# A minibinder interface on a bacterial GCN5-related N-acetyltransferase

This site on a bacterial GCN5-related N-acetyltransferase mixes acidic, basic and aromatic side chains across helices, strands and loops. A binder must replace the water around the polar groups it covers without bringing like charges together. Here a 71-residue minibinder is mutated, and each variant is compared with the current lead, the best design so far. All structures and binding outcomes are computed, and none is measured.

Target sequence: MPLTWREATAADLPLLAEWNHQLIRDEGHRNAMTVPELIERMQGWLRAEYQAIVFCAAGEPVAYALYRHDDESLYLRQFFVRRDRRRLGLGRAAITALRHEIWPQETRLTLDVLCGNTAGIAFWHAVGYRDYCLTLEIPPA

Starting binder: RPPLPFDALRFEAEDFLRDKAENGHASPNAIRYLRSLLRRSAPTVSEAEKAELRALFRRYGAEEILRGDGV

Mutated residues belong to the binder, and their contact partners to the target.

## The amino terminus and paired helices

The opening variant has valine in place of Arg1, tyrosine in place of Glu12, glutamine in place of Glu22 and lysine in place of Arg32. Arg1 pairs with target Glu49 and hydrogen-bonds to the His69 backbone, while the others lie by Ala48, Asn31 and Arg108, respectively. With these applied, predicted binding is reduced. Lys32 gains a salt bridge to Glu72, but Val1 and Tyr12 only graze the target. Losing Arg1's polar contacts may outweigh the gain.

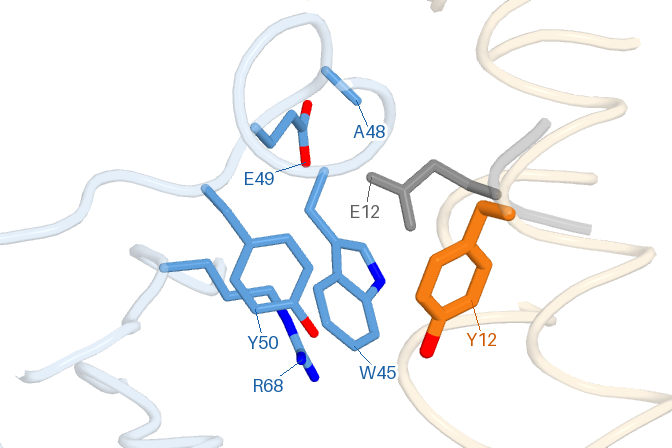
Tyrosine in place of Glu12 near target Ala48, Tyr50 and Arg68, with the old side chain gray, the new orange and target residues blue. These views use one predicted model apiece and draw its polar contacts as dashes; the text counts only contacts that most of the models share.

Histidine in place of Ser27, a loop residue hydrogen-bonded to target Asp112, accompanies glutamate in place of Tyr33, which rests against Glu49 and Arg68 from helix 2. The predicted effect is much weaker binding. No reliable complex emerges, perhaps because Glu33 brings negative charge toward Glu49.

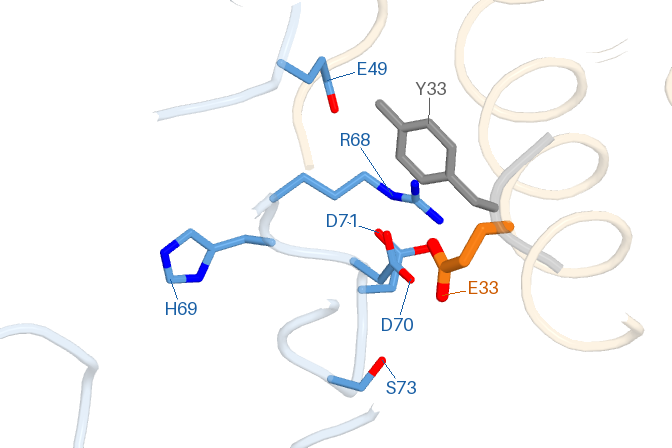
Glutamate in place of Tyr33, overlaid on the lead's pose near target Glu49 and Arg68.

Alanine in place of Glu22, tyrosine in place of His25 and histidine in place of Pro28 alter contacts with target Asn31, Thr135 and Cys133, respectively. The predicted effect is favorable, and this becomes the current lead. Tyr25 still meets Thr135, while Ala22 and His28 have no stable partners, so the contacts leave the gain unexplained.

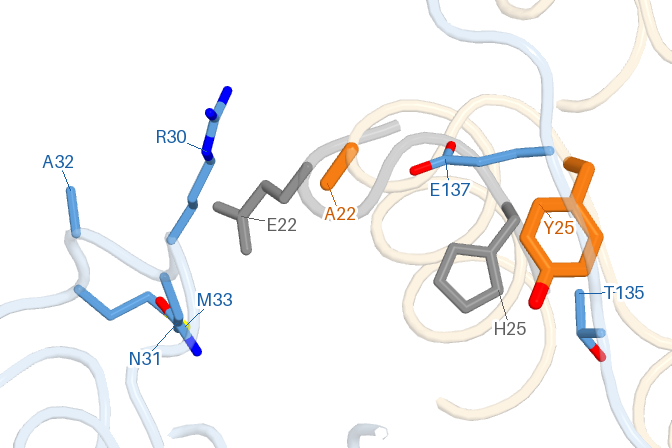
Tyrosine in place of His25 and alanine in place of Glu22, near target Asn31 and Thr135.

Glycine in place of Pro5, which has no partner, joins methionine in place of Glu12, which faces target Ala48 and Glu49 from helix 1. As a result, predicted affinity increases, and both mutations are kept. Met12 also reaches Tyr50, and binder Tyr33 gains a hydrogen bond to Glu49, although binder Asp15 loses its Arg77 salt bridge. A flexible, nonpolar chain plausibly suits this patch better than an acid beside Glu49.

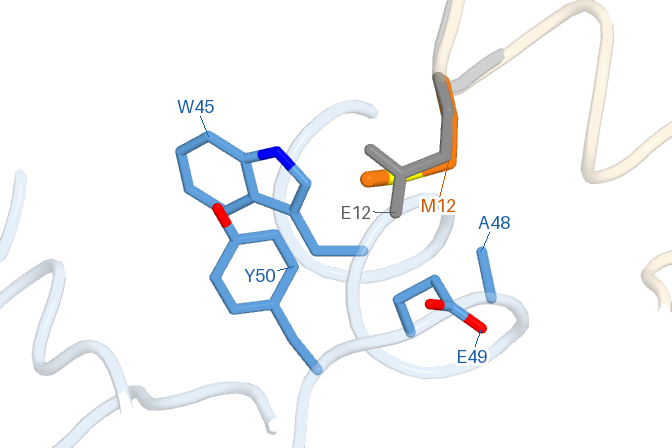
Methionine in place of Glu12, near target Ala48, Glu49 and Tyr50.

## The Ala48 and Thr135 edges

Isoleucine in place of Leu4 and glutamate in place of Ala8 change residues against target Ala48. They come with histidine in place of Tyr25, beside Thr135, and arginine in place of Tyr33, the partner of Glu49. This variant is predicted to associate far less readily than the current lead. Arg33 pairs with Asp112 but leaves Glu49, and binder Arg1 loses His69. Glu8 may also pay for placing charge against nonpolar Ala48.

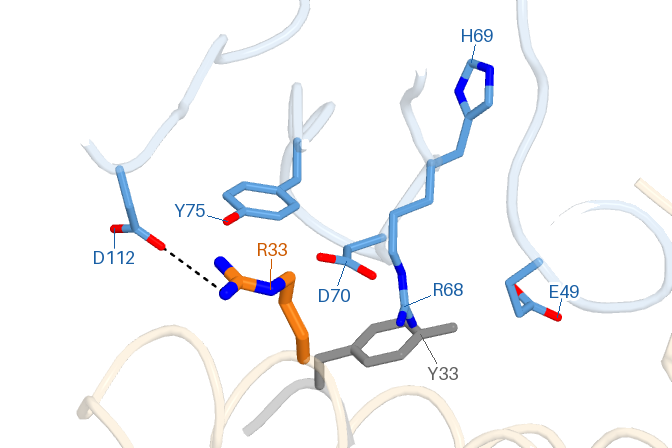
Arginine in place of Tyr33, near target Glu49, Arg68 and Asp112.

Histidine in place of Tyr25, beside target Thr135, is combined with glutamate in place of Arg58, a helix 3 residue without target contacts. With these applied, predicted binding is about maintained, and the lead stands. His25 only brushes Thr135 and Glu137, suggesting that tyrosine adds little here and that the preceding loss arises elsewhere.

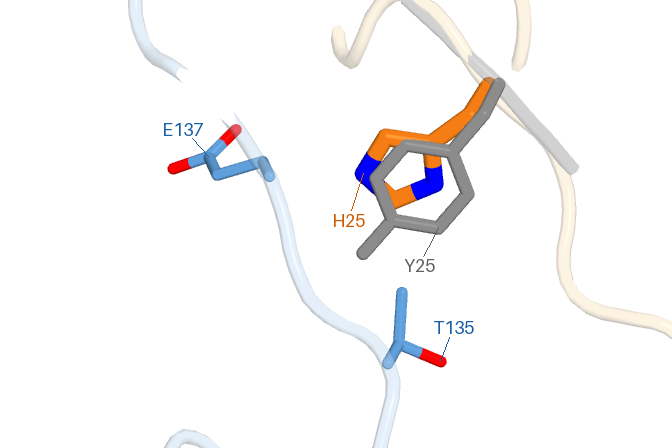
Histidine in place of Tyr25, near target Thr135 and Glu137.

Asparagine in place of Leu4 and glycine in place of Ala8 alter the contact with target Ala48, while tyrosine in place of Phe11 changes the ring against Arg41, Gly44 and Trp45. The expected effect is weaker binding. Tyr11 hydrogen-bonds to the Arg41 backbone, but the pose shifts, Asn4 disengages and Gly8 scarcely reaches Ala48. Lost nonpolar packing is a plausible cause.

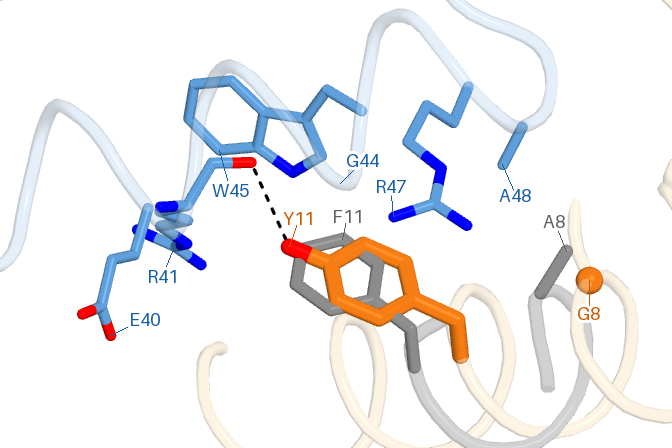
Tyrosine in place of Phe11 and glycine in place of Ala8, near target Arg41, Trp45 and Ala48.

Histidine in place of Tyr25, beside target Thr135, now accompanies three mutations at noncontacting positions: leucine in place of Lys20, methionine in place of Ile65 and leucine in place of Asp69. The computed effect is favorable, and all four carry forward. His25 hydrogen-bonds to Glu137, and binder Ser27 and Asn29 to Asp112. Since histidine earlier appears neutral, the other mutations may help indirectly by settling the fold.

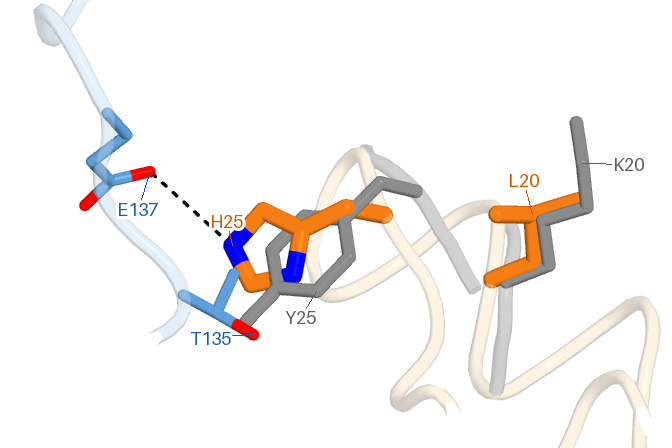
Histidine in place of Tyr25 and leucine in place of Lys20, with target Thr135 and Glu137.

## The charged patches and Trp45

Glutamine in place of Asp15 and asparagine in place of Asp19 change two helix 1 partners of target Arg41, which also bond to Trp45 and Arg77, respectively. Valine in place of Tyr33 changes the partner of Glu49. As a result, predicted affinity falls sharply, with no dependable pose. Neutral amides cannot form salt bridges, and valine lacks tyrosine's hydroxyl, so either loss could contribute.

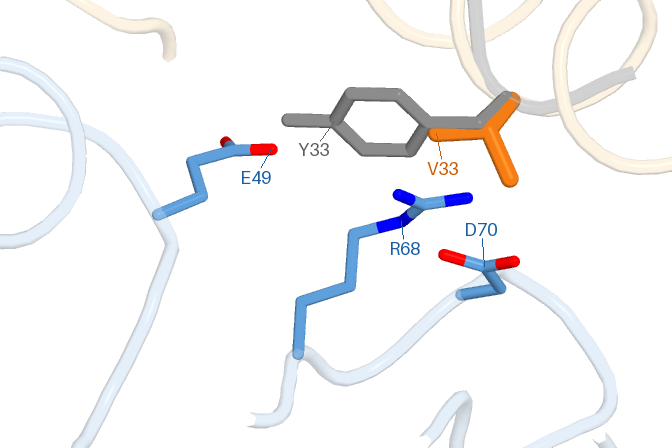
Valine in place of Tyr33, overlaid on the lead's pose near target Glu49, Arg68 and Asp70.

Tyrosine in place of His25 and arginine in place of Ser36 alter hydrogen-bond partners of target Glu137 and Asp71. Alanine in place of Asp7 and valine in place of Ala26 change noncontacting residues. The variant is expected to associate much less readily. Both hydrogen bonds disappear, and Arg36 touches Asp71 without forming a salt bridge, suggesting that opposite charge needs suitable geometry.

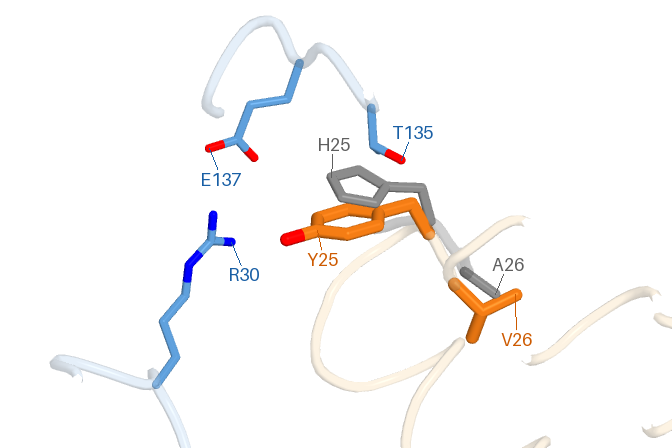
Tyrosine in place of His25 and valine in place of Ala26, near target Thr135 and Glu137.

Tyrosine in place of Phe11, against target Gly44 and Trp45, is paired with isoleucine in place of Arg40, the helix 2 salt-bridge partner of Glu49. With these applied, predicted binding is greatly reduced, and docking is uncertain. An earlier Tyr11 variant still docks, which casts suspicion on the lost salt bridge.

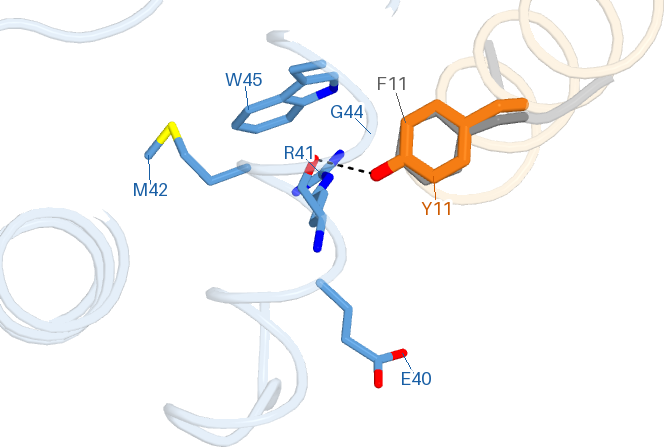
Tyrosine in place of Phe11, near target Arg41, Gly44 and Trp45.

Tyrosine in place of Phe11, beside target Trp45, next accompanies histidine in place of Arg1, leucine in place of Asp19 and histidine in place of Ser36. These three residues bond to His69, the Arg41 and Arg77 pair, and Asp71, respectively. The modelled effect is far weaker binding. No credible pose results, possibly because several polar anchors change together.

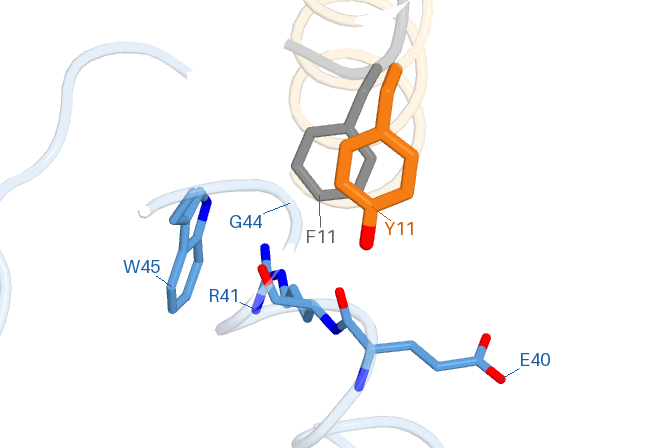
Tyrosine in place of Phe11, overlaid on the lead's pose near target Gly44 and Trp45.

Methionine in place of Leu4, against target Ala48 and Glu49, joins asparagine in place of Tyr33, hydrogen-bonded to Glu49. The predicted effect is roughly neutral, and the lead is unchanged. Met4 keeps Ala48, while Asn33 hydrogen-bonds to Arg68 and touches Tyr75. Position 33 apparently accepts another uncharged hydrogen-bonding group.

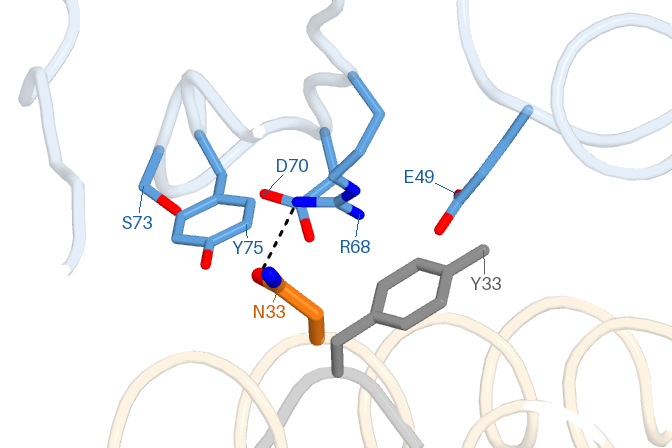
Asparagine in place of Tyr33, near target Glu49, Arg68 and Tyr75.

Glutamine in place of Asp15 and tyrosine in place of Asp19 alter the partners of target Arg41. Asparagine in place of His25 and alanine in place of Arg40 alter those of Glu137 and Glu49. As a result, computed affinity drops steeply, and no trustworthy complex forms. Removing salt bridges from both helices probably contributes.

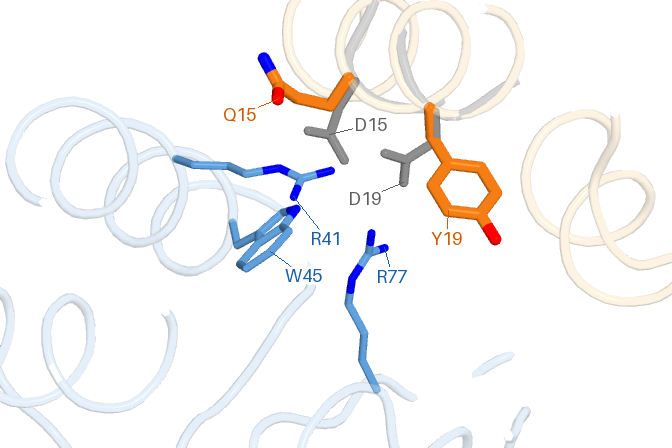
Glutamine in place of Asp15 and tyrosine in place of Asp19, overlaid on the lead's pose near target Arg41, Trp45 and Arg77.

## Nonpolar contacts and the periphery

Asparagine in place of Leu4, against target Ala48, comes with leucine in place of Phe11, against Arg41, Gly44 and Trp45. The variant is predicted to associate far less readily. Asn4 again disengages, and Leu11 merely skims Gly44. Leucine probably cannot match a flat ring's coverage of the surface that glycine leaves open.

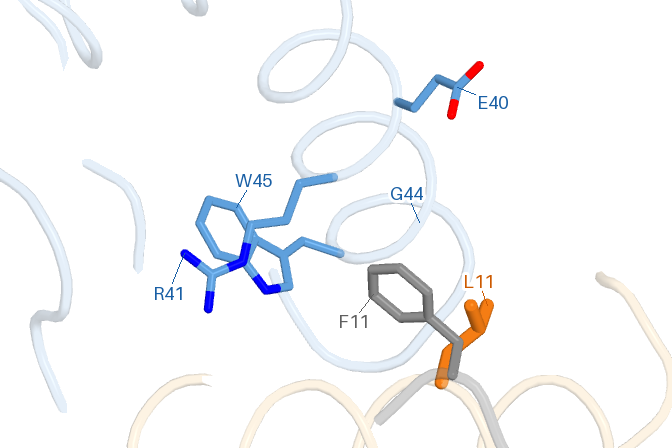
Leucine in place of Phe11, near target Gly44 and Trp45.

Proline in place of His28, which grazes target Tyr132, accompanies arginine in place of Glu14, aspartate in place of Arg67 and aspartate in place of Leu69, all without partners. With these applied, binding is expected to be reduced. Pro28 only brushes Cys133 and Thr135, and the contacts do not explain the decline.

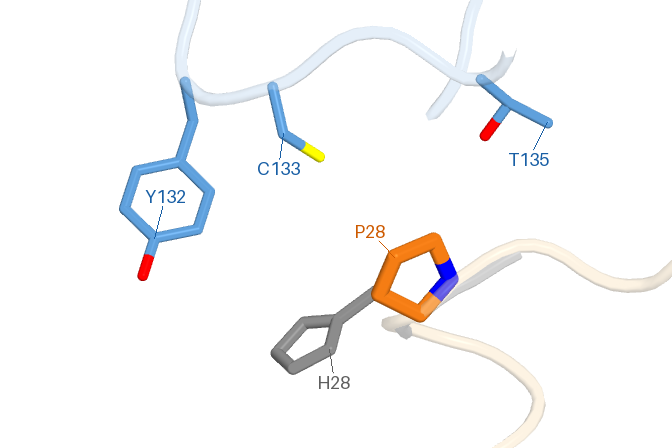
Proline in place of His28, near target Tyr132, Cys133 and Thr135.

## The overall interface

The best design carries Gly5, Met12, Leu20, Ala22, His28, Met65 and Leu69, with His25 restored. It is predicted to bind far better than the start, through a confidently modelled interface.

Final binder: RPPLGFDALRFMAEDFLRDLAANGHASHNAIRYLRSLLRRSAPTVSEAEKAELRALFRRYGAEEMLRGLGV

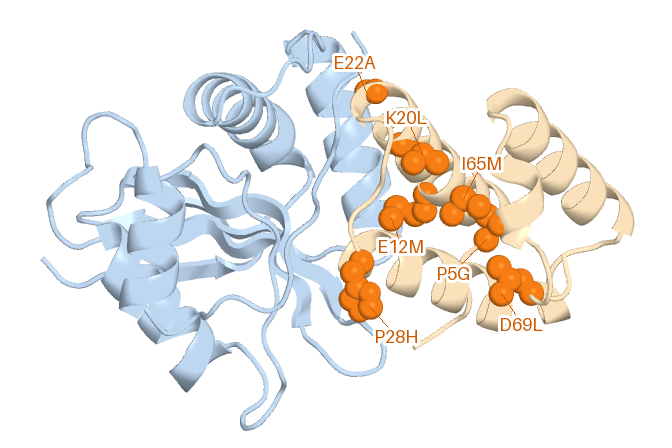
The final complex, with the target pale blue, the binder pale orange and side chains differing from the start as orange spheres.

Although no mutation is tested alone, the predictions favor acids at binder positions 15 and 19 facing target Arg41 and Arg77, and arginine at 40 facing Glu49. They favor phenylalanine at 11 over Gly44 and Trp45, and nonpolar residues at 4, 8 and 12 around Ala48. Position 33 suits tyrosine or asparagine, while Arg1, His25, Ser27, Asn29 and Ser36 supply further hydrogen bonds. The predictions argue against neutralizing the salt bridges, placing charge at 33, enlarging Ser36 or stripping nonpolar contact from positions 4 and 11.